Antibody Fv design against a short chain dehydrogenase

A helical glutamate near the end of the target sequence marked the site, with all three heavy-chain CDRs of the starting antibody gathered around it. The target was a short chain dehydrogenase from the Terrabacteria group, possibly just one domain of it.

Target sequence: METTQKIALVTGGSRGLGRNSAIALSRKGIDVIVTYHTRKDEAESVVKEIEGNGRKAAALQLDAGDVSSFEAFESKLSNVHLEAFA

Starting Fv: VH: QVQLQQSGAELARPGASVKLSCKATGYTFTDYVIQWVKQRPGQGMEWIGAINPRYGNTRYTQKFKGKATLTADKSSSTAFMQLRSLASEDSAVYYCARGPSIRFGRDDTYWGQGTTLTVSS VL: QAVVTQESALTTSPGETVTLTCRSSTGAITEYNDVNWVQEKPDHLFTGLIGGTTSRNPGVPARFSGSLIGDKAALTITGAQTEDEAIYFCALLYKDHWVFGGGTKLTVL

Co-folded model of the target and the binder:
């Protein structure tokens, strides 16, 4: 039986409500991509915590206030999608 | 120590097919994408495509769609590239590489030693 | 379609600092982009140097550094050594492809 791996994208997932949501999703068997703007170290800490729950995670930079950054973000997200699953 | 060991040199005739291999050791094969690159004198480096060994999903540069087919065998930790309908322009050195992983926050890359393919009549 | 441009050749001397650049036809290379630098030595020996534009690969000497200078990515070798004579490629992640530059031949005299 094939299982489909679910992947959630949690924007602002490095702290606060985003962090709590990302961790809660991981406990429900969902792999998680969190985004951060400037605090990569906090996002990586969330990733390590999710990995400690037996799920996969990644941290991806996104400046939601800078539309010019969106193409680069889409390129990286497309690669994460290739890495994670079809 | 991550290693990618590629198969030996190939000599082929026009119209034939060849299957090149890339055996990975020193890491979990299914956790990282394997990328393939073509190098010809005067043509520089061309990215052919990539395969995720866990699920077998692939991506190709448009030039190589229909020319190259990427596969992976999890049990042997080996990636393969088949090249079909060989022609003289397919003569090159072909590399596999474990690319960076955005998913795992890994920026490092590791390269195989290359496989030389010669297509001659 | 993106074109990545590098200097075709540069010459330096042992102990000197040299900077190689990598430019994209699609616009400025920024902190949001992903650039890799790869060294090719004789007999097709490829070594990953820099990934994520600035991150040195494990085991790569500290004299190699990656940065952004203006609208380009840059590889700087601080205190070049004779064994640094090689061809250096940059590769830019663009959409769902990696696009390689033409390579810079670095001569160390």
């Amino acid at each position: 039986m094939e299982t489909t791996q679910k992947i959630a994208l949690v924007t602002g997932g490095s702290r606060g409500l985003g962090r709590n949501s990302a961790i809660a999703l991981s406990r429900k068997g969902i792999d998680v991509i969190v985004t951060y703007h400037t605090r990569k170290d906090e996002a990586e800490s969330v990733v390590k915590e999710i990995e400690g729950n037996g799920r996969k995670a990644a941290a991806l930079q996104l400046d939601a206030g800078d539309v010019s950054s969106f193409e680069a973000f889409e390129s990286k997200l497309s690669n994460v999608h290739l890495e994670a699953f079809a | 120590q991550v290693q990618l060991q590629q198969s030996g040199a190939e000599l082929a005739r026009p119209g034939a097919s060849v299957k090149l291999s890339c055996k990975a050791t020193g890491y979990t094969f299914t956790d990282y994408v394997i990328q393939w690159v073509k190098q010809r004198p005067g043509q520089g480096m061309e990215w052919i495509g990539a395969i995720n060994p866990r699920y077998g999903n692939t991506r190709y540069t448009q030039k190589f769609k229909g020319k190259a087919t990427l596969t992976a065998d999890k049990s042997s930790s080996t990636a393969f590239m088949q090249l079909r309908s060989l022609a003289s322009e397919d003569s090159a050195v072909y590399y596999c590489a474990r690319g960076p992983s955005i998913r795992f926050g890994r920026d490092d890359t590791y390269w195989g030693q290359g496989t030389t393919l010669t297509v001659s009549s | 379609q993106a074109v990545v441009t590098q200097e075709s050749a540069l010459t330096t001397s042992p102990g000197e600092t040299v900077t190689l650049t990598c430019r994209s036809s699609t616009g400025a290379i920024t902190e949001y982009n992903d650039v890799n630098w790869v060294q090719e030595k004789p007999d097709h020996l490829f070594t990953g140097l820099i990934g994520g534009t600035t991150s040195r690969n494990p085991g790569v000497p500290a004299r190699f550094s990656g940065s952004l200078i203006g609208d380009k990515a840059a590889l700087t070798i601080t205190g070049a050594q004779t064994e640094d004579e090689a061809i250096y490629f940059c590769a830019l992640l663009y959409k769902d492809h990696w696009v390689f530059g033409g390579g810079t031949k670095l001569t160390v005299l």

All structures and outcomes here came from computed predictions of the interface, and no affinity was measured. Numbering is sequential along each chain rather than by an antibody scheme. Antibody residues are marked heavy or light, and the rest belong to the target.

At the start, that glutamate, E83, was hydrogen bonded by heavy S101 and the backbones of heavy I102 and R103. Heavy CDR1 and CDR2 covered neighboring L82, while the light chain lay along target residues from Q61 to K76. Each round modified the best design so far, called the template.

Round 1. Heavy D31->W / heavy R59->H / light L93->Y was computed to be unfavorable. In the template, heavy D31 formed a salt bridge with K56, heavy R59 hydrogen bonded to S78, and light L93 rested against S75 and K76. The variant could not be placed reliably, so its contacts were unknown and no single swap could be blamed.

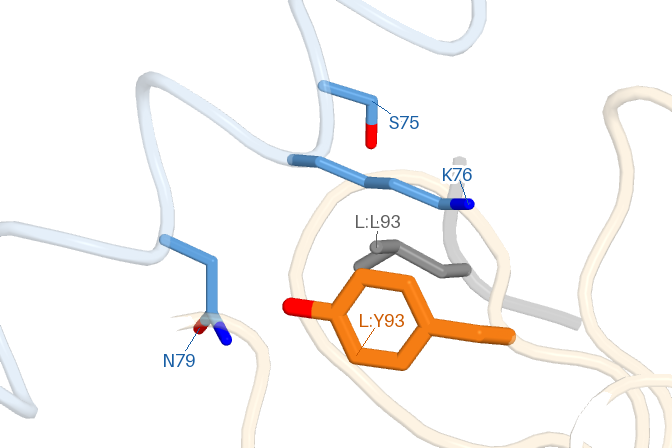
Light L93->Y beside target S75, K76 and N79, with the old side chain gray, the new one orange and target residues blue. Throughout, dashed lines are the polar contacts of just the one model drawn; the text follows the consensus of the predictions, so the two can differ.

Round 2. Heavy R103->K, in CDR3, came out neutral, and the template stayed. Lysine kept the hydrogen bond from its backbone to E83 but gave up the salt bridge to target D31 and the packing against E83 and A84. Heavy S101 also lost its bond to E83. The arginine's particular contacts appeared dispensable in this setting.

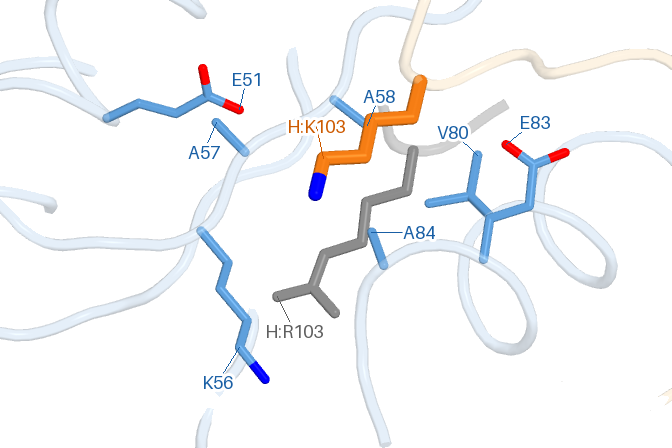
Heavy R103->K with target K56, V80, E83 and A84.

Round 3. Heavy R103->F also made no appreciable computed difference and was not kept. The ring lay against target I7, I33, K56, A58, V80, E83 and A84, and the backbone bond to E83 survived. This largely nonpolar contact may have compensated for the lost salt bridge without improving on it.

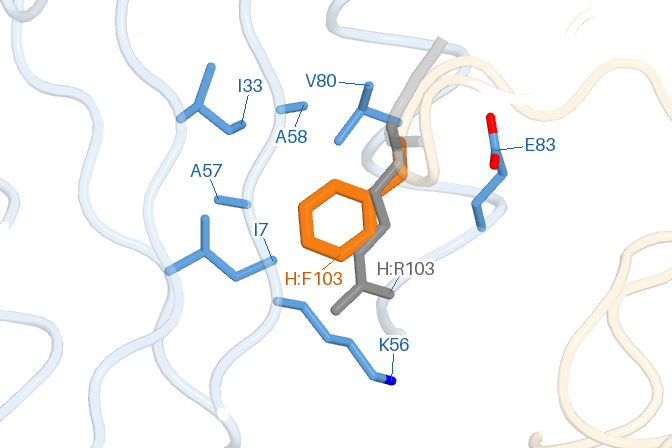
Heavy R103->F with target I7, I33, A58, V80 and E83.

Round 4. Heavy V33->I / heavy N52->S / light D96->S was computed to be favorable and became the template. Heavy I33 covered L82 and E83, as valine had. Heavy S52 kept the hydrogen bond to the L82 backbone, dropped the one to E83, and settled against L82. In light CDR3, where aspartate had only grazed S78, serine hydrogen bonded to it and, through its backbone, to S75. Heavy Y55 gained bonds to K56 and the A84 backbone, and heavy R59 to N79. The smaller serines may have let the helix sit closer, though the swaps were not tested separately.

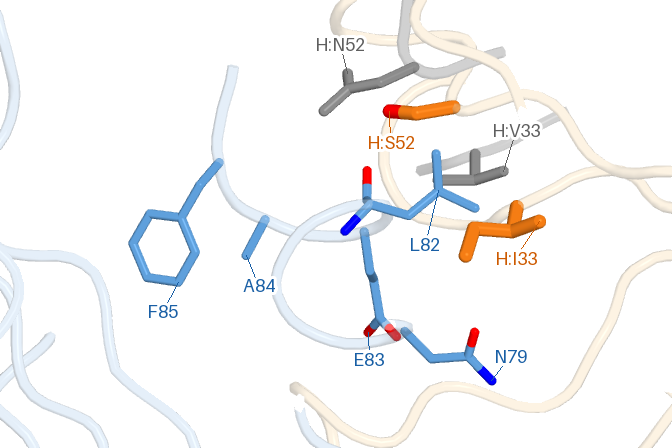
Heavy N52->S / heavy V33->I with target N79, L82 and E83.

Round 5. Heavy S101->R gave an unfavorable prediction. The serine hydroxyl in CDR3 had hydrogen bonded to E83, whereas arginine hardly reached that residue. Despite its complementary charge, the long side chain was probably unable to bond at such short range.

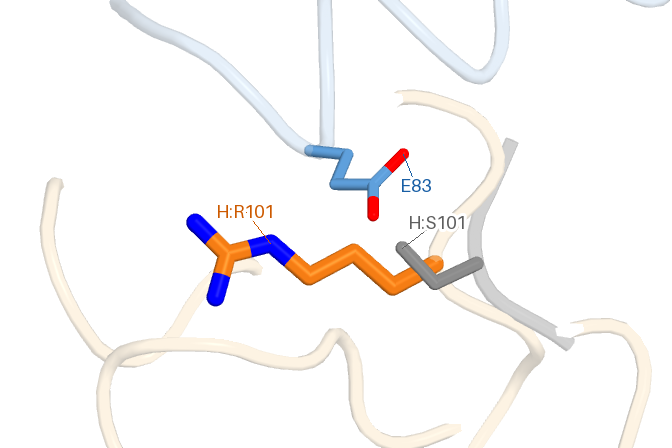
Heavy S101->R beside target E83.

Round 6. Heavy S52->R / heavy F104->G / light K95->I was computed to be strongly unfavorable. Previously, heavy S52 had sat against L82, heavy F104 had skimmed E83, and the light K95 backbone had bonded to E71 and S75. No dependable model of the new complex emerged. Crowding by arginine or a loop loosened by glycine were plausible causes, but remained guesses.

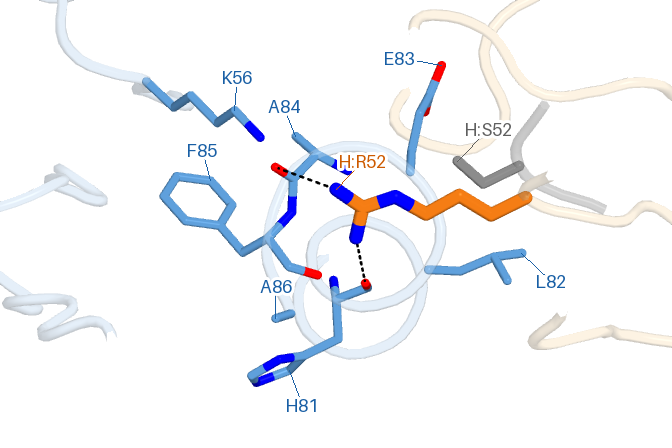
Heavy S52->R with target K56 and the stretch from H81 to A86.

Round 7. For light Y32->V, in CDR1, the computed result was unfavorable. Tyrosine had stretched across Q61, D63 and S69 and hydrogen bonded to D63 and D66. Valine retained the backbone bond to K76 but packed only against S69 and A72. The acidic loop apparently suited a side chain with both reach and a hydroxyl.

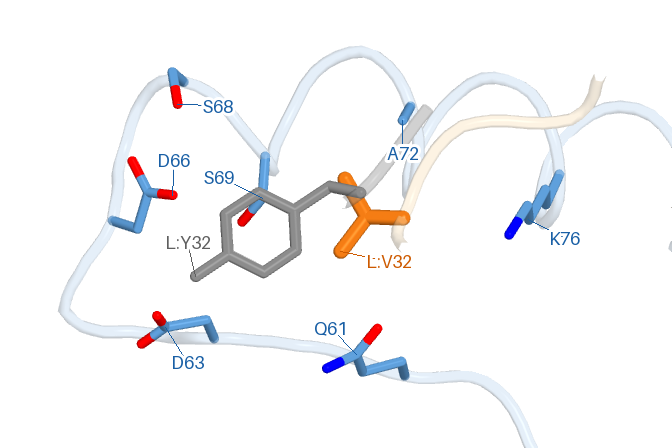
Light Y32->V with target Q61, D63, D66, S69, A72 and K76.

Round 8. Light S96->K was computed to be unfavorable. The backbone bond to S75 persisted, but lysine merely leaned on S78, where serine had made a hydrogen bond. A short hydroxyl side chain seemed the better partner for this serine on the target helix.

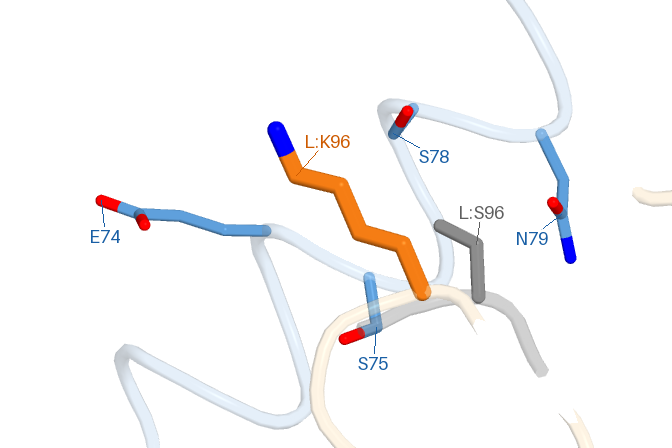
Light S96->K with target S75, S78 and N79.

Round 9. Heavy S52->A / heavy T58->D / light N33->L came out unfavorable in the calculation. Alanine still touched L82 but could not hydrogen bond to its backbone. The other two positions stayed at the fringe of the interface. Elsewhere, light D34 gained a salt bridge to K76, but heavy R54 came near the like-charged K56, and bonds from heavy Y55 to A84 and light K95 to E71 disappeared. These scattered changes did not single out a cause.

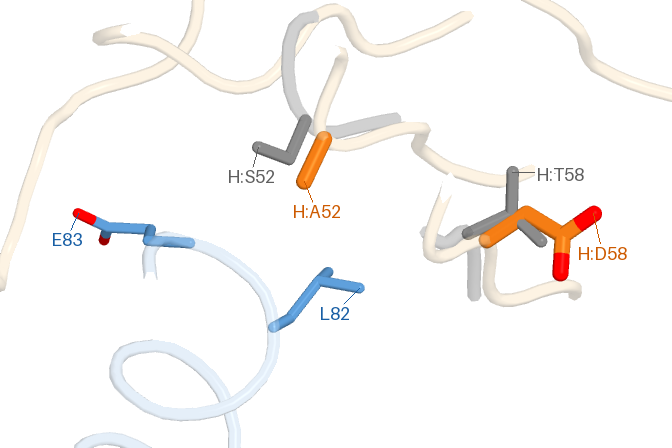
Heavy S52->A / heavy T58->D with target L82 and E83.

Round 10. The combination heavy I33->P / heavy N57->R / heavy R59->G was computed to be unfavorable. Heavy R57 added packing against L82 and A86 and a bond to the A86 backbone. However, proline largely withdrew from L82 and E83, and glycine erased the hydrogen bonds that heavy R59 had made to S78 and N79. The losses along the helix probably outweighed the gain at the target's terminus.

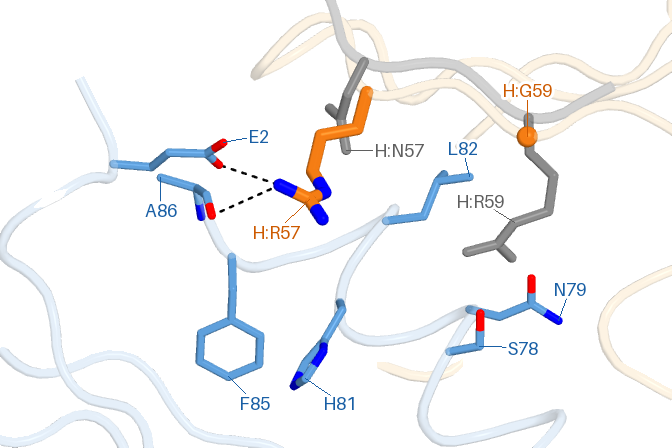
Heavy N57->R / heavy R59->G with target S78, N79, L82 and A86.

Round 11. With heavy S52->T, the prediction was unfavorable. Although threonine kept a hydroxyl, it lost serine's hydrogen bond and packing at L82 and only brushed E83. Heavy I33 also came away from L82, and heavy Y55 from A84. The extra methyl on the beta carbon may have been too much for a tight space.

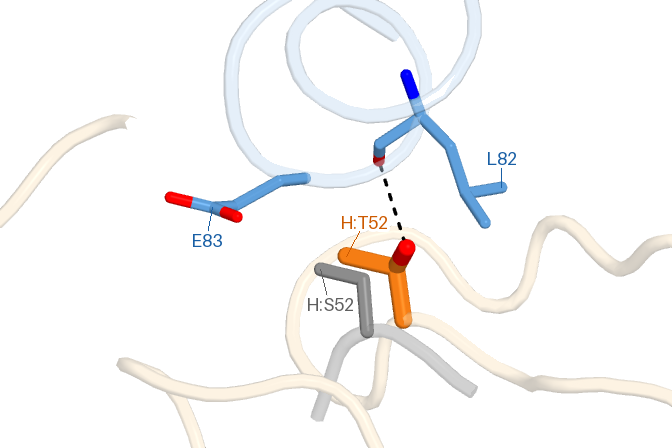
Heavy S52->T with target L82 and E83.

Round 12. Heavy Y55->K / heavy I102->N was computed to be favorable, and both swaps were carried forward. In CDR3, asparagine preserved the packing against K76 and N79 and the backbone bond to E83, while trading contact with V80 for a hydrogen bond to N79. In CDR2, lysine surrendered tyrosine's bonds to K56 and A84 and its packing from A84 to A86, leaving a faint contact with A86. The new polar pairing with N79 was a plausible source of the gain, but neither swap was isolated.

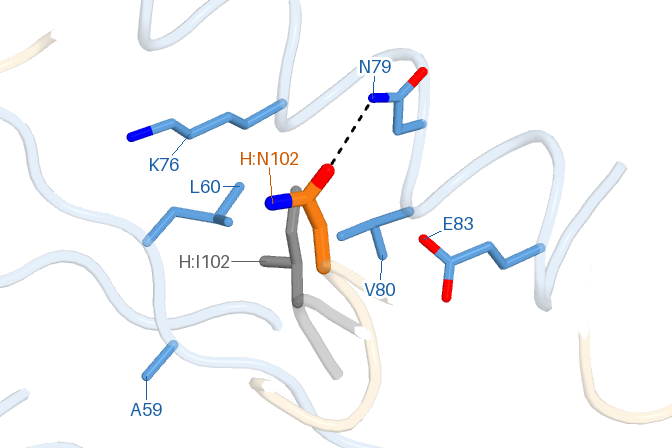
Heavy I102->N with target K76, N79, V80 and E83.

Round 13. Heavy N57->A, in CDR2, was computed to be favorable and entered the template. Alanine lay against A86 just as asparagine had, so the contacts did not explain the improvement. One possibility was that it removed an amide that had to shed water without finding a bonding partner on the target.

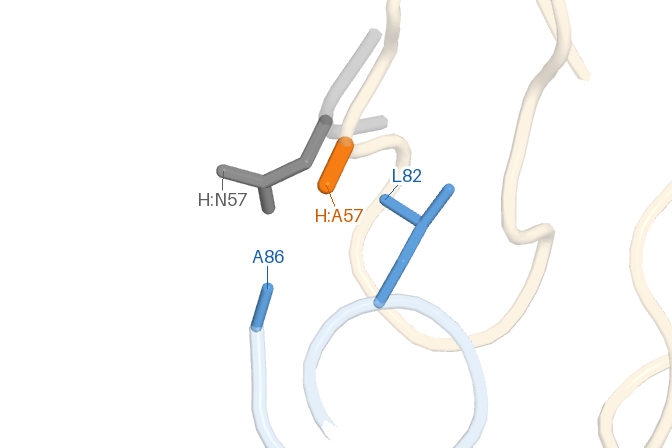
Heavy N57->A with target L82 and A86.

Round 14. Heavy N102->D / light Y32->V / light Y94->R produced a strongly unfavorable prediction. Heavy D102 lost the bonds to N79 and E83, light V32 retained only packing against A72, and light R94 found no stable partner where tyrosine had rested on E71. Heavy R103 also lost its backbone bond to E83, and a new salt bridge from heavy D107 to K40 suggested that the antibody had shifted. Repulsion between the new aspartate and E83 may have contributed, although the valine swap had already been unfavorable alone.

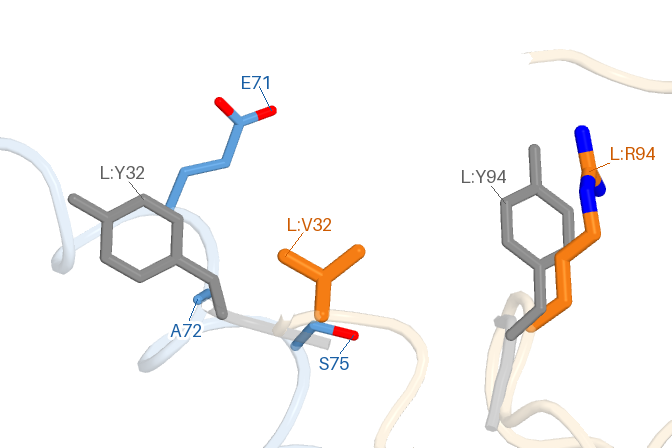
Light Y32->V / light Y94->R with target E71, A72 and S75, the old binder superimposed on the new pose.

Round 15. Heavy R103->E was computed to be unfavorable by a wide margin. The backbone bond to E83 and the packing against E83 and A84 gave way to glancing contacts with K40, A59 and V80, and heavy N102 lost its bond to N79. Since lysine and phenylalanine had been tolerated on the starting design, a negative charge near E83 was a likelier problem than the absence of arginine.

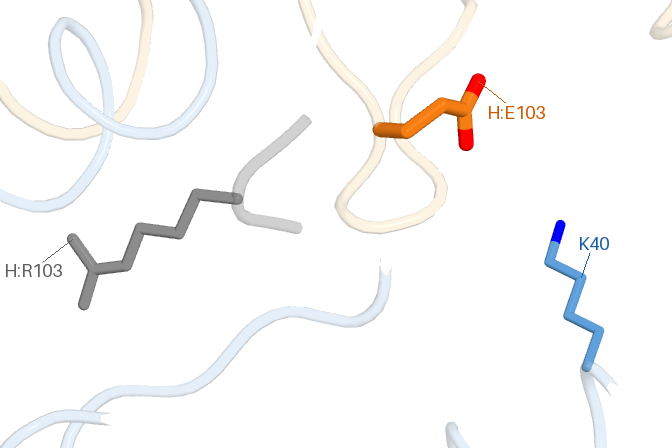
Heavy R103->E with target K40, the old binder superimposed on the new pose.

Round 16. For heavy P100->D / heavy R103->K, the computed outcome was strongly unfavorable. Heavy position 100 had little contact with E83 either way. Lysine left E83 and A84 for a salt bridge with E51, and heavy N102 lost its packing against K76 and its bond to N79, though the heavy S101 backbone gained a bond to E83. Lysine alone had been neutral on an earlier template, which cast suspicion on exchanging a rigid proline for an acid in this loop.

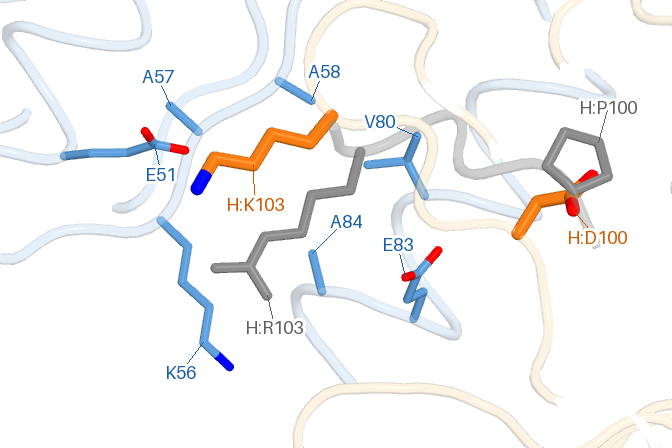
Heavy R103->K / heavy P100->D with target E51, K56, E83 and A84.

Round 17. Heavy S52->A was computed to be neutral, so the template kept serine. Alanine stayed against L82 without the hydrogen bond to its backbone. Together with the threonine result, this suggested that small size mattered more than the hydroxyl, and that the setback in round 9 probably involved the accompanying swaps.

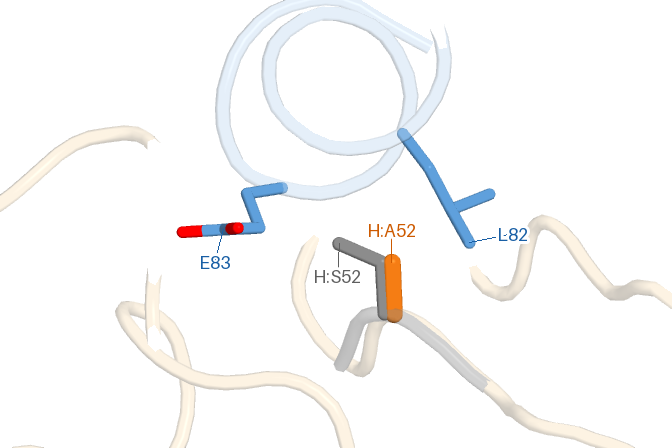
Heavy S52->A with target L82 and E83.

The best design was the template from round 13, carrying heavy V33->I / heavy N52->S / heavy Y55->K / heavy N57->A / heavy I102->N / light D96->S. It was computed to be far more favorable than the start, and its interface was predicted with confidence.

Final Fv: VH: QVQLQQSGAELARPGASVKLSCKATGYTFTDYIIQWVKQRPGQGMEWIGAISPRKGATRYTQKFKGKATLTADKSSSTAFMQLRSLASEDSAVYYCARGPSNRFGRDDTYWGQGTTLTVSS VL: QAVVTQESALTTSPGETVTLTCRSSTGAITEYNDVNWVQEKPDHLFTGLIGGTTSRNPGVPARFSGSLIGDKAALTITGAQTEDEAIYFCALLYKSHWVFGGGTKLTVL

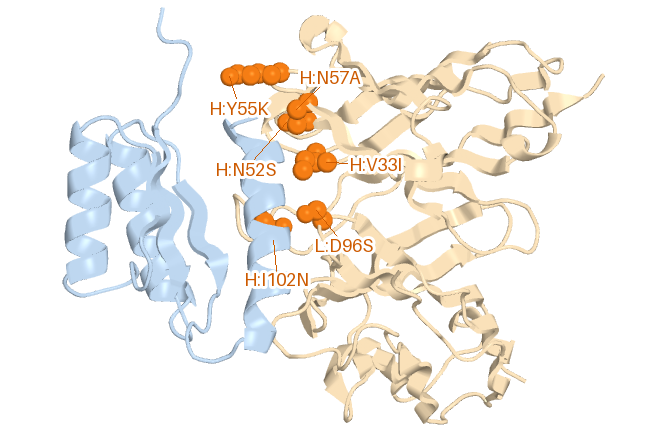
The whole final complex, with the target pale blue, the binder pale orange and side chains that differ from the start as orange spheres.

The predictions favored a binder that followed the target helix from E71 to A84 with closely fitting hydrogen bonds. At E83, that meant serine at heavy 101 and backbone bonds from heavy 102 and 103. The best design paired asparagine at heavy 102 with N79, while heavy 103 accepted arginine, lysine or phenylalanine in the starting context. Around L82, the favored arrangement had a branched nonpolar residue at heavy 33, serine or alanine at heavy 52 and alanine at heavy 57, with heavy R59 reaching S78 and N79. On the light chain, the predictions preferred tyrosine at 32 for the D63 loop and serine at 96 for S78.

They disfavored larger side chains at heavy 52, long basic ones at heavy 101 or light 96, and shortening light Y32 to valine. Above all, they argued against new acidic residues in heavy CDR3 near E83: every variant carrying one, alone or with other swaps, was computed to be strongly unfavorable.